# Designing a minibinder for very short patch repair endonuclease

The target is very short patch repair endonuclease, a bacterial enzyme that nicks DNA at T:G mismatches. The site combines its N-terminal stretch, an aromatic patch, and several lysines and arginines. The binder has 73 residues in three helices. All structures and effects on binding described here come from computer prediction, not from experiments.

Target sequence: MDIVDKTTRSAMMSGIKHKNTRTEIIIRSGLHKLGFRYQLHRKDLPGKPDLVFPKHHALIFVNGCFWHAHGCHIFKWPSTRVEFWREKIGANKMRDERNIQTCIAIGWKVLVIWECALKGKTRRNLNEVIHTTANWLVYDSQSAEIKGREL

Starting binder: DEEEREKVIDELFEYYFEELEEVNKKYKGKDEIKDFLWSVLDYMAQADDDATPQDLEEAFEALYKNFVEELKQ

Predicted complex (target, then binder):
Amino acid sequence: MDIVDKTTRSAMMSGIKHKNTRTEIIIRSGLHKLGFRYQLHRKDLPGKPDLVFPKHHALIFVNGCFWHAHGCHIFKWPSTRVEFWREKIGANKMRDERNIQTCIAIGWKVLVIWECALKGKTRRNLNEVIHTTANWLVYDSQSAEIKGREL
Amino acid sequence: DEEEREKVIDELFEYYFEELEEVNKKYKGKDEIKDFLWSVLDYMAQADDDATPQDLEEAFEALYKNFVEELKQ
């Protein structure tokens, strides 16, 4: 009966209340262990980046592949109200692009980490993702993204 | 609102719970089912504030159908 025990279910429901994704938490926990410190949920930044690193003038978005229209194997269109979903997901994609460009224009570098890099059959080694992110924070001046392995 | 959103998610899990048990028995997918459930919760956490219960139900069904199809392979 218990695919998900009571404690795990409670943790899942708590995550919904706080709008914190598991993928975001895994990334910020790994960076914190490496000594990086971040701010959450700055109101003055477009798109409300998941992690803000003022020291490095850097922003990180940890994006779900469905809502952000990544176009990888995780994404499938809902089978009902197809026109509605195409418009909604398309608008999300356009908004993401606009938000990222605005952040860059005001002086931030941006990293997008996709869900498919962190779970499923295309997942990368987590320590590699964390260290790639850390190296980007310290040594890179340009925006980038991390996506799942090629199949 | 957040309370209504939690209730919709609870109802969806209860509705699909028996099917998830059968999936686990047939394909021995307990770990994959846990990852699926976390993916659903991450998805719901990222849903726009104006997402309706119908939006959440339709998105959940799409994620669930895709998960079951991938697991059958």

Each mutant is made from, and compared with, the best design so far.

## Helix 3 and its neighbors

What happens with K30R in helix 2 and D55R in helix 3? The calculation strongly disfavors this mutant and finds no reliable pose. Binder K30 only grazed target D2, whereas D55 formed a salt bridge with target R81 and lay against F84 and W85. Placing arginine opposite arginine is the likelier problem, although the edits are not separated.

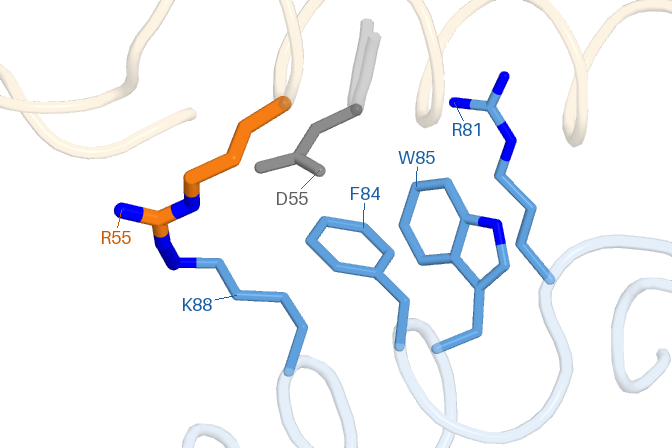
D55R near target R81, F84, W85 and K88, with the old side chain gray, the new one orange and target residues blue. Only one of the repeated predictions is pictured each time, with dashes for its possible hydrogen bonds; the discussion ignores those that don't recur across predictions.

How do L20I in helix 1 and E58P in helix 3 fare? They are disfavored, and the binder cannot be placed with confidence. Binder L20 hardly reached target I3, but E58 hydrogen-bonded to target T80 and W85 and paired with R81. Proline cannot make those bonds and tends to disrupt helices, so it is the main suspect.

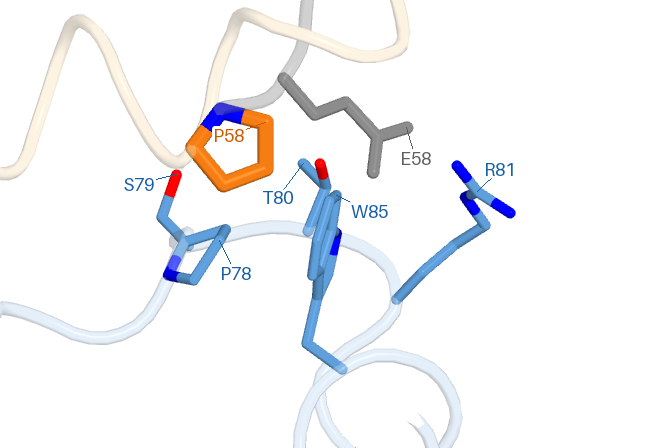
E58P, laid onto the earlier pose, near target P78, T80, R81 and W85.

## The aromatic patch

What does Y43T in helix 2 do? This edit is favored by the calculation and is carried forward. Like tyrosine, threonine rests against target F66 and W67 and keeps a backbone hydrogen bond to W67. Nearby, binder D35 gains a salt bridge with target R123, W38 gains a backbone hydrogen bond to target K119, and S39 switches from target K119 to E115. The smaller side chain may let the helix settle more closely.

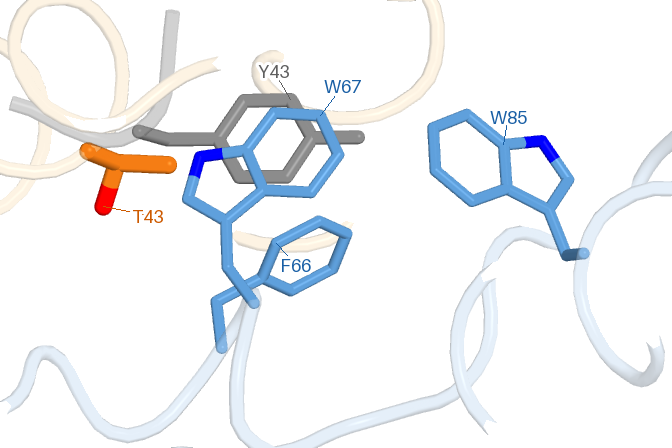
Y43T beside target F66, W67 and W85.

What about D55S with E58R, both in helix 3? The pair is heavily disfavored, with no dependable pose. Both binder carboxylates that paired with target R81 are gone, and a positive charge replaces one. This suggests that the surface around R81 needs acidic partners.

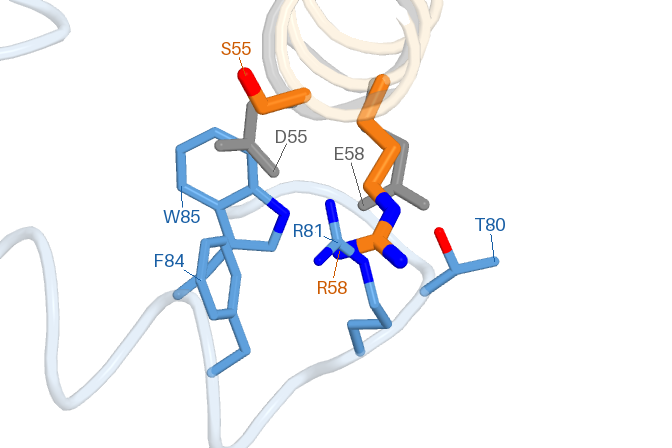
E58R and D55S, laid onto the earlier pose, near target T80, R81, F84 and W85.

How does A59W in helix 3 compare? The calculation disfavors it. Alanine touched target F66, and tryptophan reaches W85 as well. Binder Q46 gains a hydrogen bond to target H68, while E70 loses one to target H73. Despite its extra contact, the large ring may crowd a space better suited to alanine.

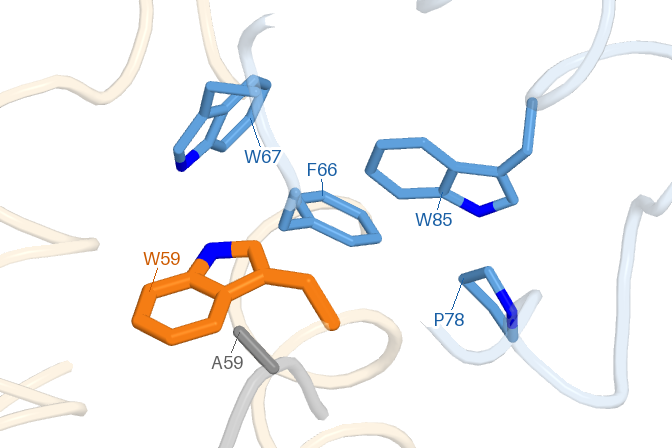
A59W among target F66, W67, P78 and W85.

## The edges of the interface

What follows from R5H and V8L in helix 1? The calculation rates them about level with the best design so far, so they are not kept. Binder R5 sat near the like-charged target K19, whereas histidine hydrogen-bonds to the backbone of target N20. Leucine reaches target I16, which valine did not steadily do. However, the pose shifts, and binder I9 and L63 lose contact with target I16 and F66 respectively. Gains and losses appear to cancel.

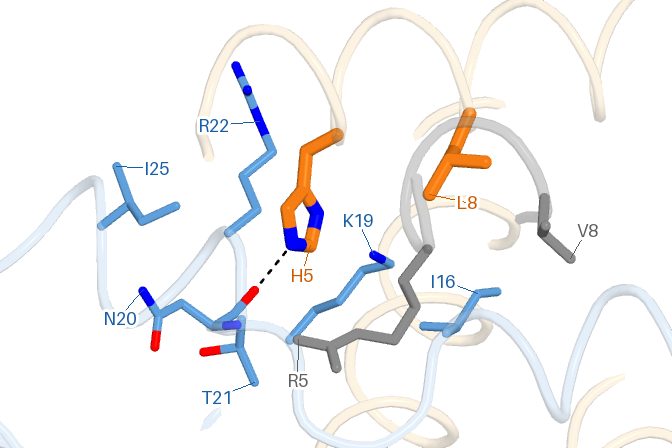
R5H and V8L near target I16, K19 and N20, with the old binder laid onto the new pose.

Do S39T in helix 2 and D49E in the following loop change anything? The calculation shows no real preference, and both are dropped. Serine's hydrogen bond to target E115 gives way to glancing threonine contacts, while the longer acid at binder position 49 merely brushes target K19. The serine bond seems dispensable.

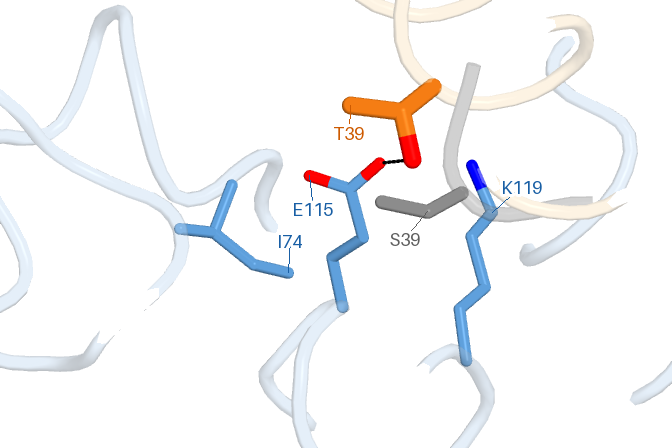
S39T near target I74, E115 and K119.

What is the effect of D48N in the same loop? It is neither favored nor disfavored, and D48 stays. Aspartate formed salt bridges with target K88 and R95, while asparagine finds no lasting partner. Binder K30 gains a hydrogen bond to the backbone of target D2. The lost bridges apparently add little, perhaps because water competes for exposed charges.

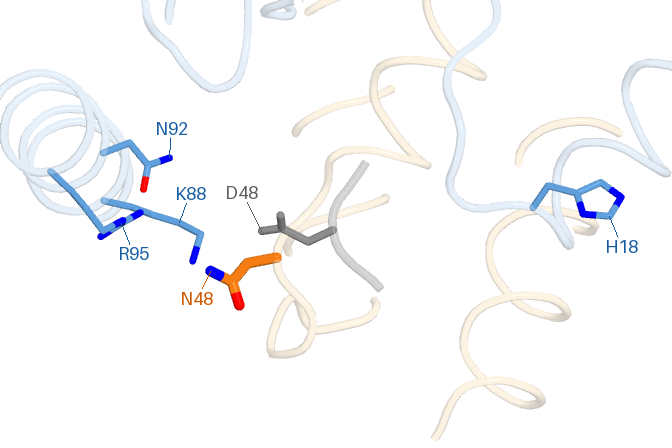
D48N near target H18, K88, N92 and R95.

And P53A with E57K in helix 3? The outcome is essentially unchanged, so neither is retained. Neither binder position holds a steady target contact before or after, which probably explains the tolerance even of a charge reversal.

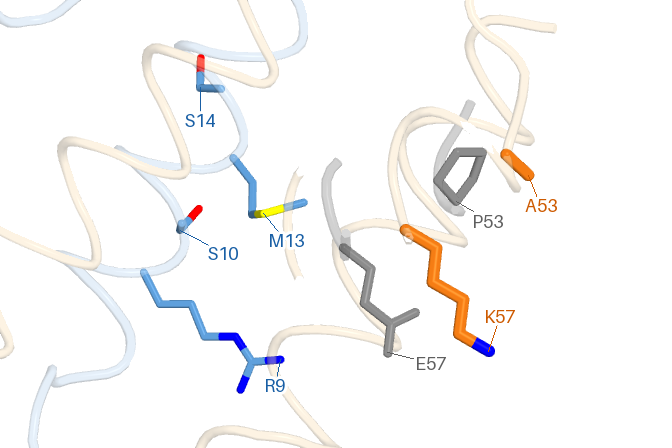
P53A and E57K, shown with target R9, S10, M13 and S14.

## The target's N-terminal stretch

How does the design respond to L41V and D42E in helix 2? The calculation favors this mutant, which becomes the best design so far. Leucine had no steady contact in the preceding design, whereas valine nestles against target M12 and I16. Glutamate keeps the salt bridge with target K119 and trades hydrogen bonds to the backbone of target R22 and T23 for one to T23. Binder W38 also reaches target A11. Better hydrophobic fit is a plausible cause, but neither edit is tested alone.

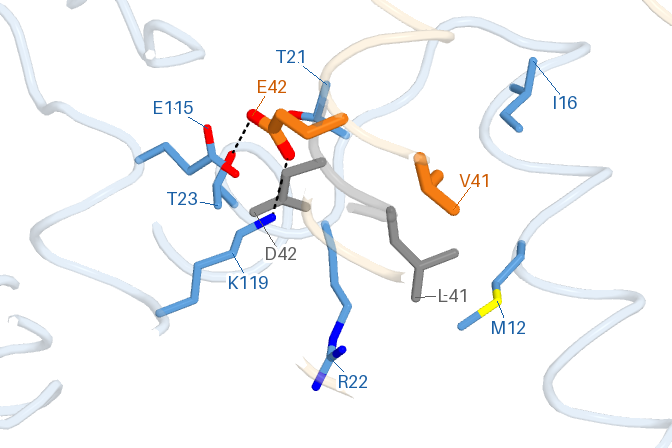
D42E and L41V near target M12, I16, T21, R22, T23 and K119.

What does F13Y in helix 1 bring? It is disfavored by the calculation. Phenylalanine lay against target M13 and I16, while tyrosine instead contacts target R9 and hydrogen-bonds to D2. Binder F17 also loses touch with target V4. The new polar bond seems a poor exchange for hydrophobic packing.

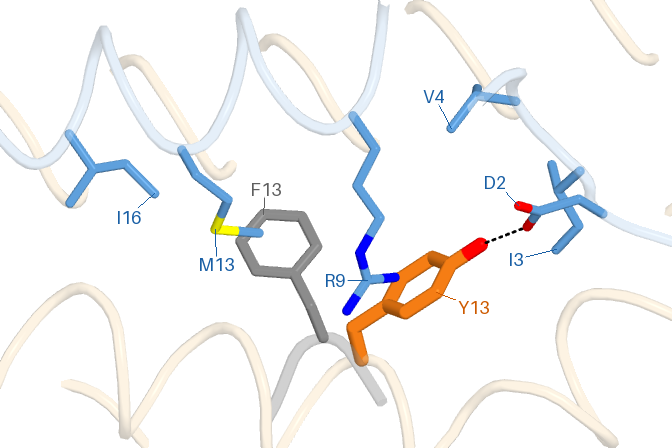
F13Y near target D2, R9, M13 and I16.

Where do A45I in helix 2 and A62T in helix 3 leave the design? Together they are favored, and both are carried forward. Alanine 45 touched only target K19, but isoleucine also covers G15, I16 and T21. Threonine 62 keeps the contact with target P78 and adds K76. Although binder D10 and E14 lose salt bridges with target R9, filling spare room with modestly larger side chains appears to pay. The credit cannot be divided between the edits.

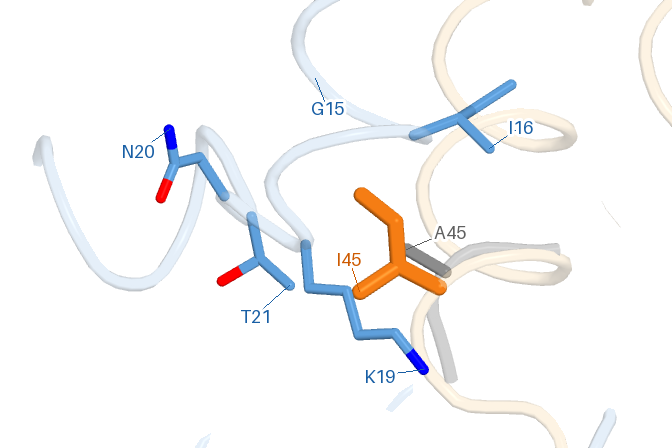
A45I beside target G15, I16, K19, N20 and T21.

## Where helices 2 and 3 meet

What happens with D55E in helix 3? The calculation disfavors it. Glutamate still lies against target F84 and W85, but its salt bridge goes to K88 instead of R81. Binder F13 and F17 also lose their contacts with target I16 and R9 respectively. Charge alone seems insufficient here, since aspartate's shorter reach may be what holds the pairing with R81.

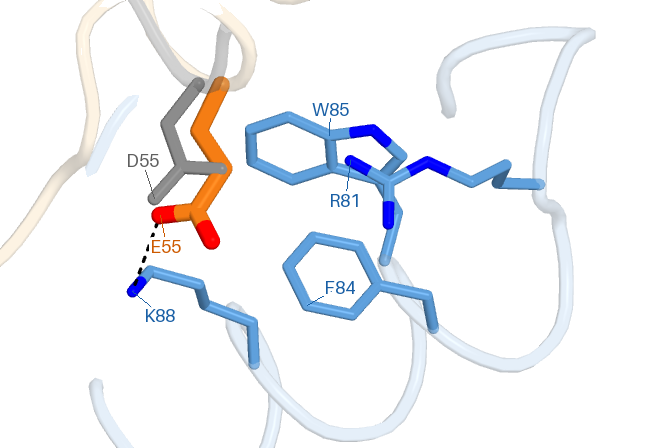
D55E near target R81, F84, W85 and K88.

How do I45L at the end of helix 2 and A47R in the loop fare? They are strongly disfavored, and no convincing pose emerges. Binder I45 fitted against target G15, I16, K19 and T21, and A47 against W67. Leucine changes the shape at one position, while arginine brings bulk and positive charge near target W67 and K88. Either could be responsible.

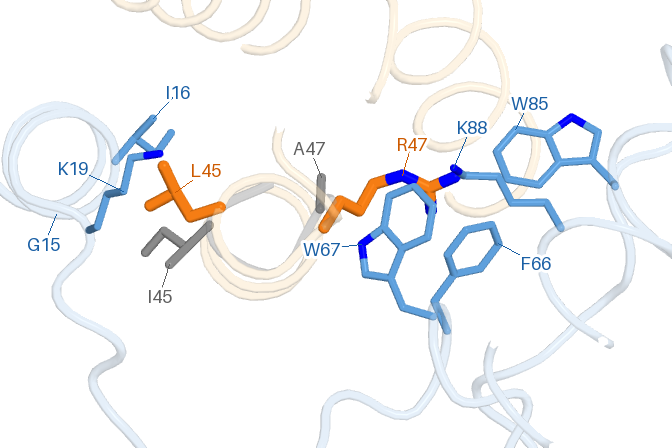
I45L and A47R, laid onto the earlier pose, near target I16, K19, W67 and K88.

What comes of E42D and Q46E in helix 2? This mutant is favored by the calculation and is adopted. The restored aspartate hydrogen-bonds to the backbone of target R22 and T23. It also forms a salt bridge with K119, which glutamate only rested against in the preceding design. At binder position 46, the hydrogen bond to the backbone of target G64 persists, and the added negative charge may suit this basic site. The individual contributions are unresolved, but the design evidently does not need E42.

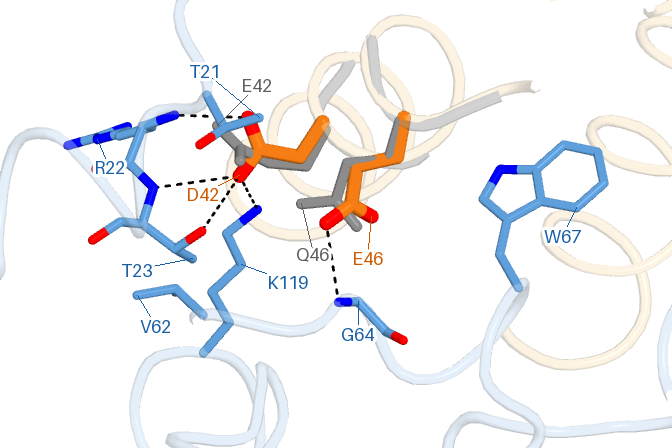
E42D and Q46E near target T21, R22, T23, G64 and K119.

What if I33Y in helix 2 accompanies D55E? The calculation disfavors the combination. Tyrosine touches target I3 just as isoleucine did, while glutamate again exchanges target R81 for K88. This repeats the pattern of D55E alone, so tyrosine offers no rescue and its own effect is unclear.

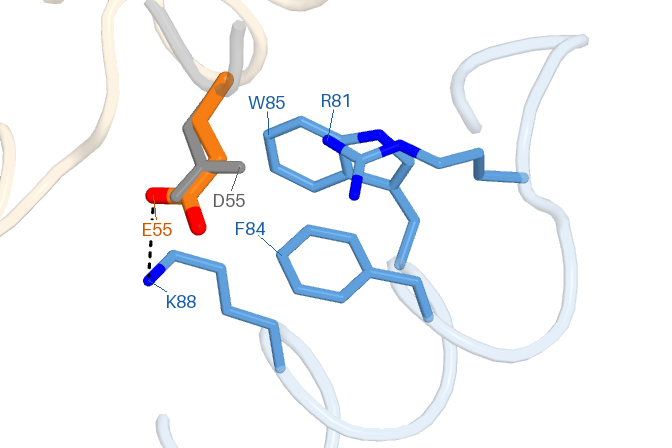
D55E beside target R81, F84, W85 and K88.

## The binder's N-terminus and helix 1

What do D1M at the N-terminus and Y27T in helix 1 do? They are disfavored. Neither position steadily touches the target before or after, yet binder F13 and F17 lose their contacts with target I16 and R9 respectively. Direct contacts do not explain this result, and an indirect effect on helix 1 is possible.

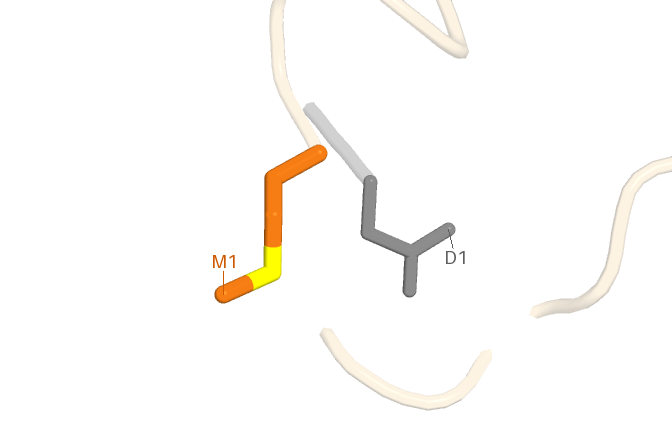
D1M, with the old binder laid onto the new pose and no target residue close enough to draw.

## The whole interface

The best design overall is the mutant made by E42D and Q46E. It differs from the start by L41V, Y43T, A45I, Q46E and A62T, with position 42 back at aspartate. The calculation strongly favors it over the starting binder and predicts its interface with confidence.

Final binder: DEEEREKVIDELFEYYFEELEEVNKKYKGKDEIKDFLWSVVDTMIEADDDATPQDLEEAFETLYKNFVEELKQ

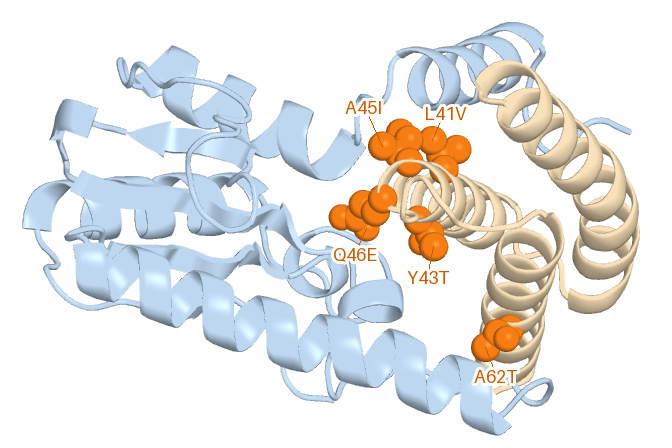
The final complex, with the target pale blue, the binder pale orange and side chains that differ from the start as orange spheres.

The predictions favor a binder whose helix 2 fits closely along the target. Binder V41 and I45 supply branched hydrophobic side chains for the surface around target M12 and I16, supported by W38 and by F13 from helix 1. Against target F66, W67 and P78, the preferred designs use small side chains: T43, A47, A59 and T62.

They also favor well-placed acids: binder D55 and E58 facing target R81, D42 by target K119 and the backbone of R22 and T23, and E46 by target G64. Several of these preferences rest on paired edits. Binder positions 39, 48, 49, 53 and 57 tolerate the changes tried.

The predictions argue against lengthening D55, placing tryptophan at 59 or adding a hydroxyl to F13. On evidence from paired edits, a binder should also avoid arginine at 47, 55 or 58, proline at 58, and possibly leucine at 45.